# Designing a minibinder against an acyl dehydratase

The surface this binder covers, on an acyl dehydratase from Actinomycetes, has two main parts. One is an exposed β-strand whose backbone can pair with a strand from another protein. Beside it lies a patch formed largely by helices, with both hydrophobic and small polar side chains.

The target sequence is: MSTLDEVYQRVRAQVGTSRHDDLGRVSARDFQRFAVAAGETDPVYFDDASARAAGLPGAVAPPLFPTSVLGWDAGPPQDALRPDGTTDDEMAGLPLAGLRMMGAGQDIDFHAPVRDGTHIVRETSIEDVALKEGRSGPFLVVTLLRAYRDASGAPLATSRENLIARPEAEL

The starting design, a 65-residue minibinder, is: MKYELSVRYLSNDEDDGESEWKTTSEIVDDPIEVLYAGFHRLSARLADRFPEVTGLIKSIRLRLL

This is the structural model for those sequences.
Amino acid sequence: MSTLDEVYQRVRAQVGTSRHDDLGRVSARDFQRFAVAAGETDPVYFDDASARAAGLPGAVAPPLFPTSVLGWDAGPPQDALRPDGTTDDEMAGLPLAGLRMMGAGQDIDFHAPVRDGTHIVRETSIEDVALKEGRSGPFLVVTLLRAYRDASGAPLATSRENLIARPEAEL
Amino acid sequence: MKYELSVRYLSNDEDDGESEWKTTSEIVDDPIEVLYAGFHRLSARLADRFPEVTGLIKSIRLRLL
């Protein structure tokens, strides 16, 4: 029984489980800094009056702000990162030791804008895991679901991410 | 690796002032957007690649081809 098959069985047993991360309260300064770094120029990210003229409640974060921000205040220490730059928390605690991970796609749905003072909680769950056969041997496809909500539980964004896990052995 | 990057967004037609949802897409090579540490650069790619996306974004899809 291969290491990949053992990982598959462990991950499959965790399908539907979830964990919560408190991402904290967002400030306009934070998402405006993100907007500048991302090259966004639309006044709705910077000016309340412009945002209200566009039908928004005031200045809003760019749509990718919540999904692009790691949930750590200073980021994880270097020794807590996997070789692919991910952490166990980002991977929903998956037992992926000995595997090489690669992103295989992401779908993001936006439900409501993030505003100054929004408190964001992220729920990460394993939606599915599949053992596949490829040209270079077997691999796993893991689907992670990340739900971003405000403190009242109202949905802000939903991300579904597909990850490929392959044996990395002695690399 | 090649990916299809698609954006579904709210568009206002100039002629009638009505809003409608539109989808635009582009093929991208080796996008760093599939790496967790690189997701912030996806916004910059949207601004450069899809200048027509000027309203609310409903969804973004990055699909491996």
């Amino acid at each position: 029984m291969s290491t990949l098959d053992e990982v598959y069985q462990r991950v499959r047993a965790q399908v539907g489980t979830s964990r919560h991360d408190d991402l904290g309260r967002v400030s306009a300064r934070d998402f405006q800094r993100f907007a500048v770094a991302a090259g966004e120029t639309d006044p709705v990210y910077f000016d309340d009056a412009s945002a209200r003229a566009a039908g928004l409640p005031g200045a809003v974060a760019p749509p990718l702000f919540p999904t692009s921000v790691l949930g750590w205040d200073a980021g994880p220490p270097q020794d807590a990162l996997r070789p692919d730059g991910t952490t166990d928390d980002e991977m929903a605690g998956l037992p992926l030791a000995g595997l090489r991970m690669m992103g295989a796609g992401q779908d993001i749905d936006f439900h409501a804008p993030v505003r100054d003072g929004t408190h964001i909680v992220r729920e990460t769950s394993i939606e599915d895991v599949a053992l596949k056969e490829g040209r270079s041997g077997p691999f796993l496809v893991v689907t992670l679901l990340r739900a971003y909500r405000d403190a009242s539980g109202a949905p802000l964004a939903t991300s579904r991410e597909n990850l490929i896990a392959r044996p990395e052995a002695e690399l | 690796m090649k990916y299809e990057l698609s954006v579904r967004y709210l568009s206002n037609d100039e002629d009638d002032g009505e809003s409608e949802w539109k989808t635009t897409s582009e093929i991208v090579d080796d996008p760093i957007e599939v790496l967790y540490a690189g997701f912030h650069r996806l916004s910059a790619r949207l601004a450069d690649r899809f200048p027509e996306v000027t309203g609310l974004i409903k969804s973004i899809r990055l699909r491996l081809l």

In the starting model, the binder's third strand pairs with the target's exposed strand, through backbone hydrogen bonds from K58, I60 and L62 to target F110, I108 and Q106. The binder's helix lays Y36, F39, H40, L42 and A44 against the neighbouring surface.

All structures and binding effects described here are computed, not measured. Each variant is made from the current lead, the best design up to that point, and compared with it.

1. Y36R/I60A/R63Y is expected to hurt binding badly. In the current lead, Y36 on the helix rests against target T86, E90, M91 and E161. On the third strand, I60 contacts target L64 and F110, and R63 forms a salt bridge with target D107. The variant cannot be placed reliably on the target. Losing hydrophobic bulk and a charge pair could explain this, but the edits cannot be judged separately.

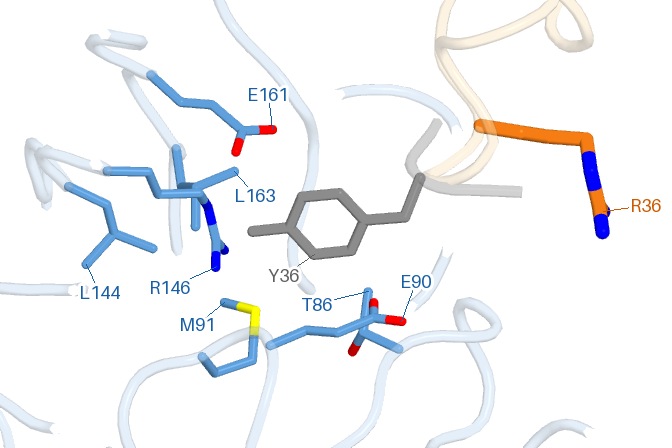
Y36R near target T86, E90, M91 and E161, with the variant laid onto the earlier pose, the old side chain gray, the new one orange and target residues blue. Here and below, any dashes link polar atoms that lie close in one sampled model; the text goes by what most predictions agree on, which may be fewer bonds.

2. L46A/A47V/L64F is expected to hurt. Helix residues L46 and A47 only graze target L64 and G39, while the binder's own L64, on the third strand, sits against target A104. All three side chains change size, which may upset the fit, though the variant's pose is too uncertain to show how.

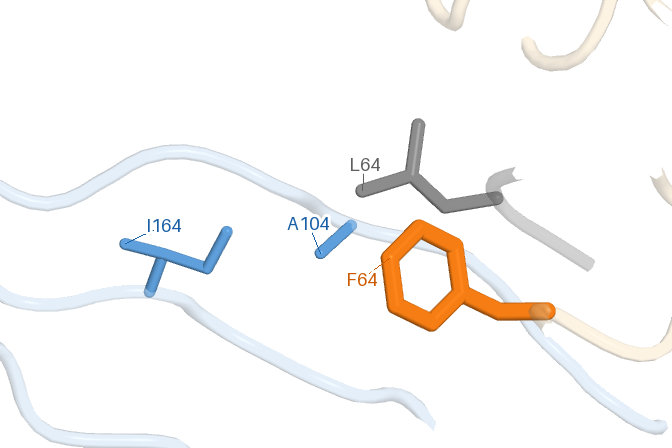
The binder's L64F edit beside target A104 and I164.

3. S59V, a single edit, is expected to hurt. S59 lies in the pairing strand against target D109. Valine usually suits strands, so the difficulty may be a branched, nonpolar group replacing a small hydroxyl next to an acid. There is no dependable pose to check this against.

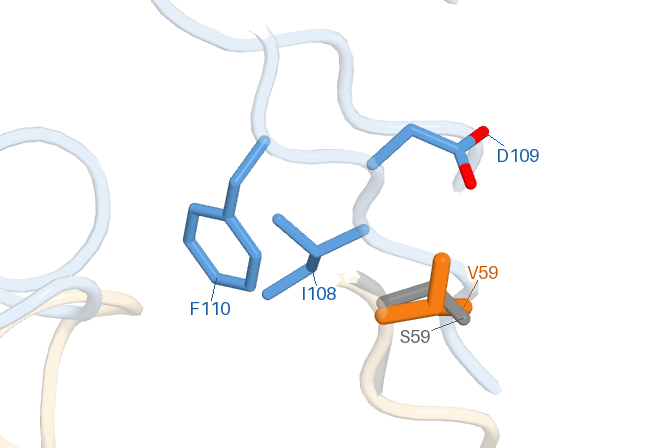
S59V laid onto the earlier pose, with target I108, D109 and F110.

4. Together, M1L/Y36N/S59M are expected to hurt. These edits alter three separate contacts: binder M1, in a loop, with target M102, Y36 with the patch around target M91, and S59 with target D109. The new contacts are uncertain. Serine 59 again gives way to a nonpolar residue, which may be part of the cost.

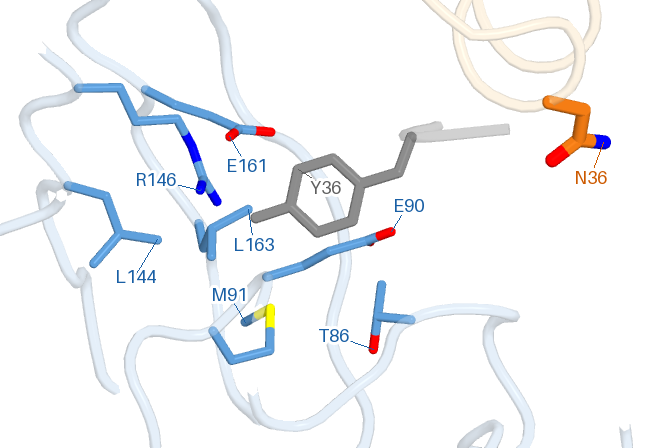
Y36N overlaid on the earlier pose, near target T86, E90, M91 and E161.

5. Y36V is expected to make little difference. Valine gives up the tyrosine's broad packing on target T86, E90, M91 and E161, and merely brushes target W72 and E161. The large ring therefore seems to contribute less than its contacts suggest. The edit is not kept.

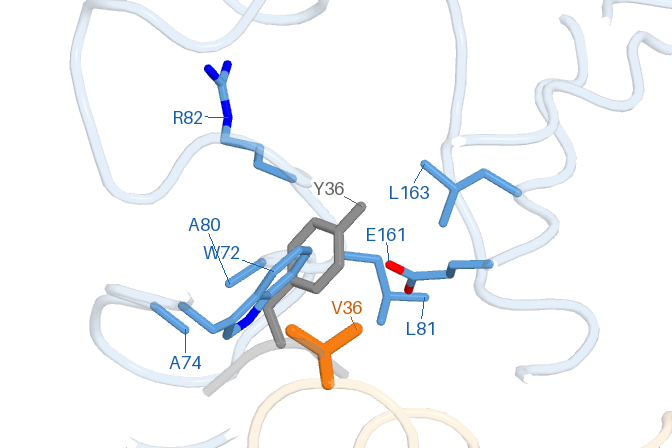
Y36V with target residues including W72, E161 and L163.

6. H40Q is expected to neither help nor hurt. The histidine leans on target F34, whereas glutamine finds no lasting partner. Elsewhere, binder Y3 and L35 gain contacts with target A104 and G103, and R61 loses its salt bridge to target D107. These changes may offset one another, or histidine may add little to begin with. The starting design remains the current lead.

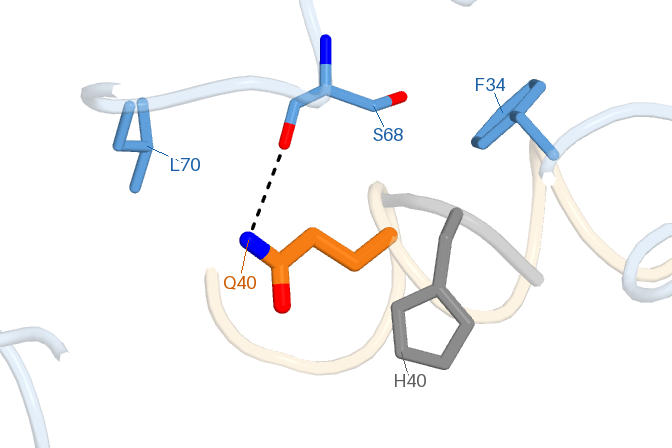
H40Q alongside target F34, S68 and L70.

7. V34I/S59D/I60V is expected to hurt a great deal. Binder V34, in the loop before the helix, has no stable target contact in the current lead. Aspartate at 59 would put a negative charge beside target D109, and valine at 60 would reach less far toward target L64 and F110. Both are plausible costs, but no trustworthy pose emerges to confirm either.

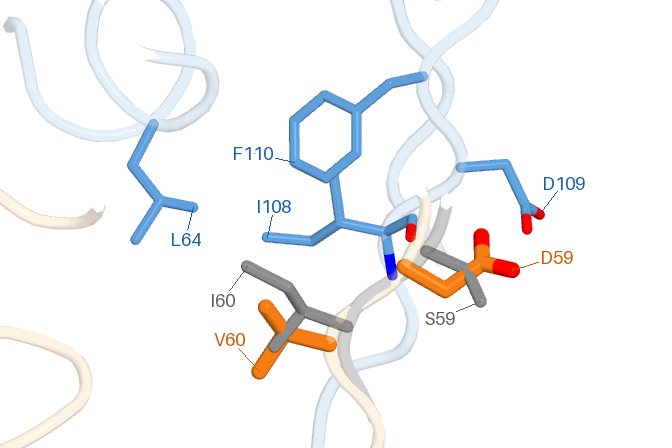
I60V and S59D laid onto the earlier pose, with target L64, I108, D109 and F110.

8. The helix edits S43V/L46F/R49P are expected to hurt. Beforehand, S43 lightly touches target F34, A38, E40 and L64, L46 skims target L64, and R49 makes no sustained contact. Such light contacts explain little, and the variant's placement is unclear. Proline lacks the backbone NH used in helical hydrogen bonding, so the damage may be to the binder's own fold.

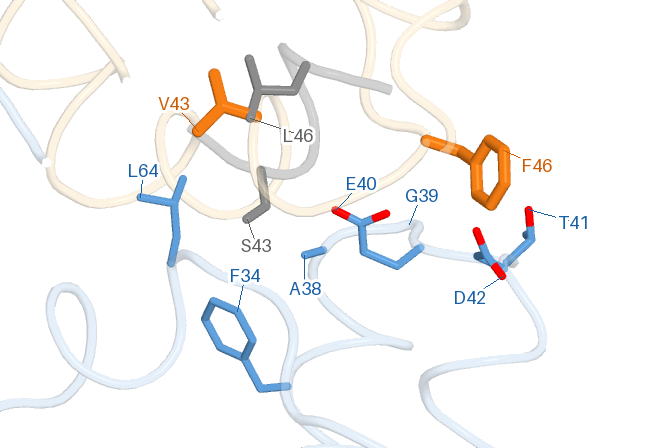
S43V and L46F overlaid on the earlier pose, near target F34, A38, E40 and L64.

9. L42N/S43E/I57V is expected to hurt. In the current lead, L42 on the helix meets target L64, and loop residue I57 meets target P63 and F110. The edits make the first polar, shorten the second, and introduce an acid at 43 near target E40. Any of these could matter, and the model settles on no clear arrangement.

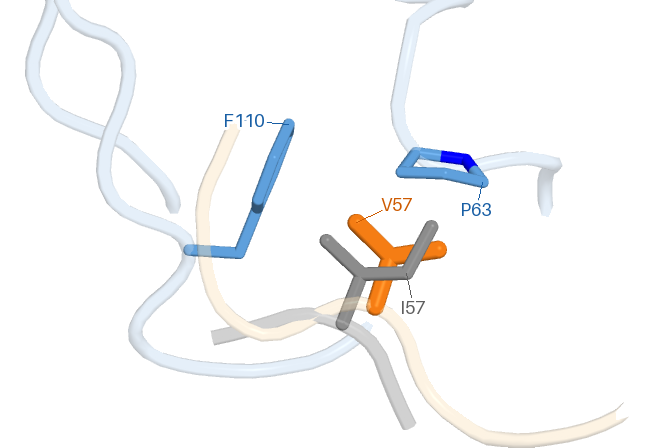
I57V next to target P63 and F110.

10. With V34L, predicted binding is about the same. Neither valine nor leucine holds a steady target contact from this loop position. Binder L35 picks up packing on target G103, and S43 on target F34, without evident benefit. The edit is not carried forward.

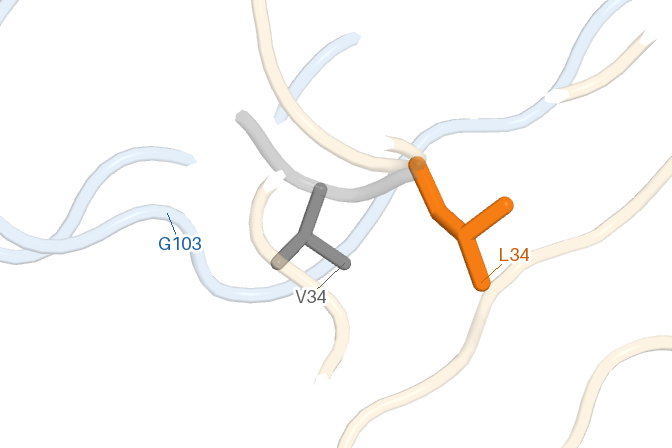
The binder's V34L edit with target G103.

11. The combination L46A/S59R/L64M is expected to hurt. It trims L46, which lies just within reach of target L64, and replaces the strand residues that touch target D109 and A104. Arginine at 59 could in principle pair with that aspartate, but no reliable pose supports the idea. Every replacement of S59 so far has come with a predicted loss, although only S59V tests the position alone.

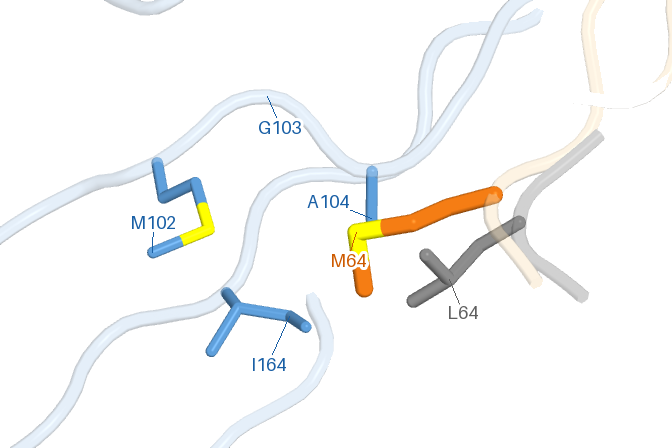
The binder's L64M edit among target M102, G103, A104 and I164.

12. D15E/L35N/H40I is expected to help greatly. Where histidine met only target F34, I40 covers target F34, A37 and A38, a nonpolar helix face well suited to a branched hydrocarbon. N35 gains a light touch on target S68 and L70, and loop position 15 still has no stable contact. Nearby, the backbone of binder I32 hydrogen-bonds to target Q106, V34 meets target E161, and Y3 meets target A104. I40 offers the most obvious explanation, but this variant does not isolate it. All three edits enter the current lead.

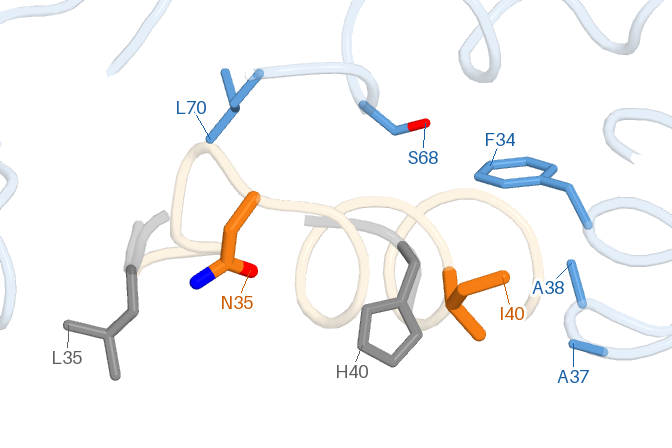
H40I and L35N with target F34, A37, A38, S68 and L70.

13. F39Q is expected to help. The phenylalanine on the binder's helix lies against target F34, T67, S68, Q106 and I108, a partly polar setting. Glutamine stays against target T67 and S68 and adds hydrogen bonds to target T67 and Q106, so its amide probably satisfies groups that the ring could only cover. Binder P31 and E33 also settle onto target G103, with E33 hydrogen-bonding to its backbone, while L62 loses its packing on target Q106. F39Q joins the current lead.

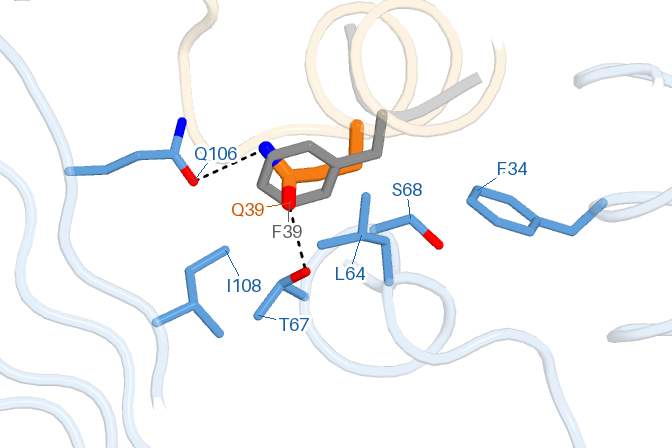
F39Q surrounded by target F34, L64, T67, S68, Q106 and I108.

14. I40H, which restores the starting residue, is expected to hurt severely. Histidine still reaches target F34 and A37 but loses A38. The binder's loop also gives up contacts from P31 and E33 to target G103 and from I32 to target Q106. New packing by binder S43 and I57 does not compensate. This variant isolates position 40, and suggests that isoleucine seats the helix in a way that also lets the loop engage.

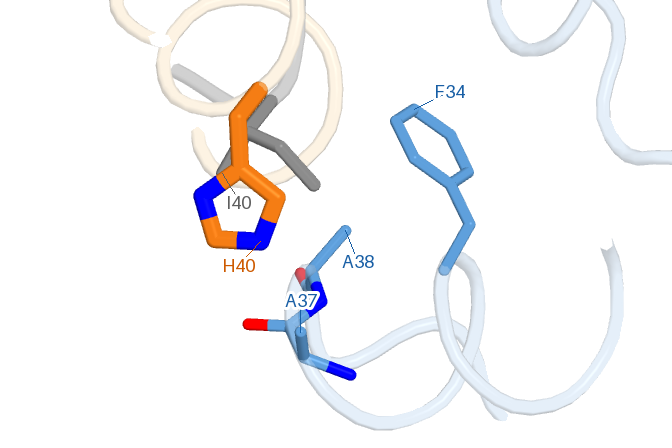
I40H against target F34, A37 and A38.

15. E26K/P31G/A47L is expected to hurt considerably. Glycine loses the proline's contacts with target M102 and G103 and probably loosens the loop. Position 47 touches the target only lightly with either side chain, and position 26, on the second strand, has no steady contact. The binder shifts, bringing N35 and Q39 onto target W72 and breaking the loop's hydrogen bonds to target Q106 and G103. A floppier loop or added bulk at 47 could each be responsible.

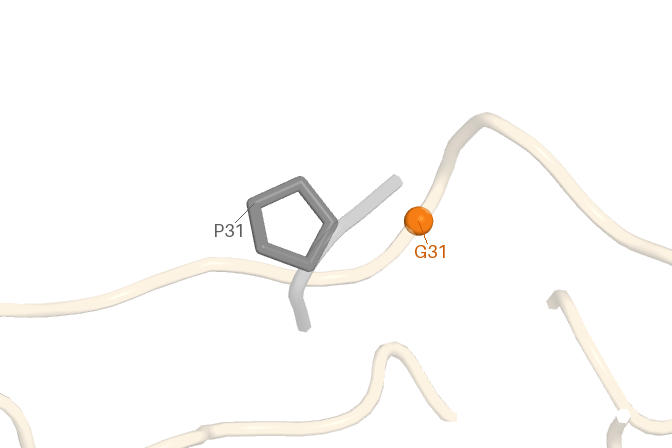
P31G, with the old binder laid onto the new pose and no target residue near enough to draw.

16. V34G/I40A/L42A is expected to hurt sharply. In the current lead, binder V34 nestles against target T67, Q106, R146 and E161, and its backbone hydrogen-bonds to the last of these. Glycine only grazes target M102. The alanines lose the hold of I40 on target F34, A37 and A38, and of L42 on target L64. The pose moves, probably because so much hydrophobic packing disappears at once.

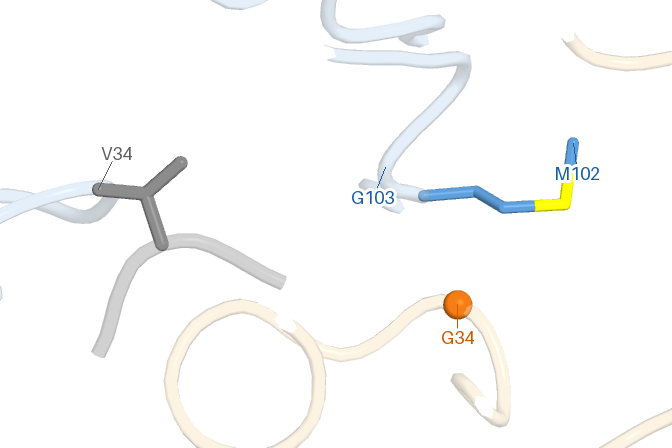
V34G near target M102 and G103, with the old binder laid onto the new pose.

17. Made together, E33M/I40H/R61H are expected to hurt a lot. Methionine cannot keep the hydrogen bond from E33 to the backbone of target G103, and H40 again misses target A38. H61 still touches target D107, but lacks the arginine's salt bridges to target D107 and D109 and its hydrogen bond to the backbone of target I108. Since I40H alone brings a large predicted loss, the cost of the other edits is unknown.

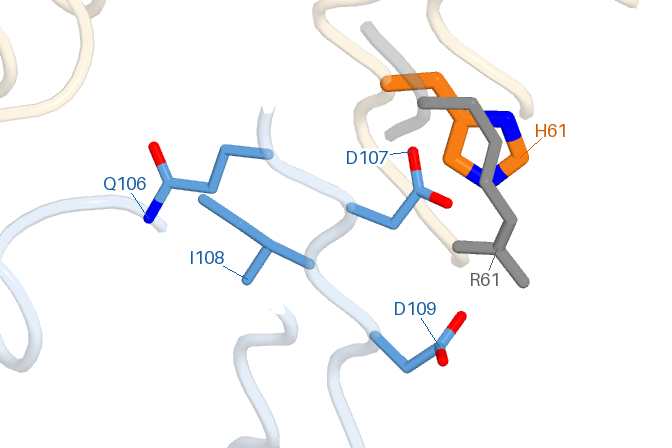
R61H across from target Q106, D107, I108 and D109.

18. R61I/L62S/L64Q, all in the third strand, is expected to hurt badly. I61 stays against target D107 but cannot form the arginine's salt bridges. S62 keeps the backbone pairing with target Q106 and adds hydrogen bonds to target Q106 and D107, while giving up the leucine's packing on target G105. Q64 loses a faint contact with target A104, and binder M1, Y3 and P31 lose contacts around target M102 and G103. The extra hydrogen bonds apparently cannot replace the lost charge pairing and packing.

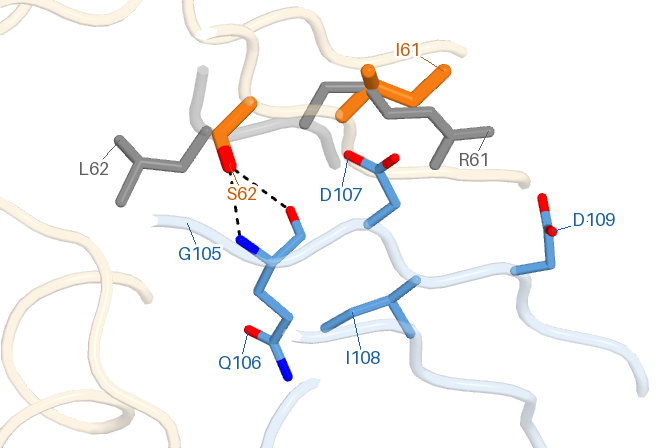
L62S and R61I along the target strand from G105 to D109.

The best design overall is variant 13, which carries D15E/L35N/F39Q/H40I. It has a confidently modelled interface and is predicted to bind far better than the start.

Its sequence is: MKYELSVRYLSNDEEDGESEWKTTSEIVDDPIEVNYAGQIRLSARLADRFPEVTGLIKSIRLRLL

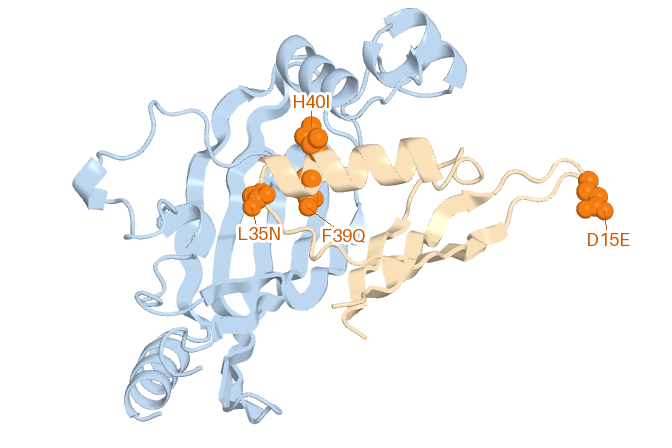
The whole final complex, with the target pale blue, the binder pale orange and the side chains that differ from the start as orange spheres.

## What this target wants from a binder

The predictions favor a helix whose side chains match two adjacent surfaces. At binder position 40, isoleucine suits the nonpolar face of target F34, A37 and A38 far better than histidine. At 39, glutamine is preferred to phenylalanine, probably because it hydrogen-bonds to target T67 and Q106. Single edits support both preferences.

They also favor keeping the strand that pairs with target Q106, I108 and F110. It carries a small polar serine at 59, a hydrophobic isoleucine at 60 against target L64 and F110, a leucine at 62, and arginines at 61 and 63 facing the target's aspartates. Binder L42 adds nonpolar packing on target L64, and the loop from P31 to V34 reaches target G103, Q106 and E161. Apart from S59, the case for these residues rests on contacts and combined edits, so it is less certain.

The changes to avoid, on these predictions, are histidine in place of I40 and valine in place of S59, along with combinations that shrink the hydrophobic contacts, remove the arginines, or put glycine in the loop or proline in the helix. There appears to be more freedom at binder position 36, where the starting design accepts valine for tyrosine with little predicted effect.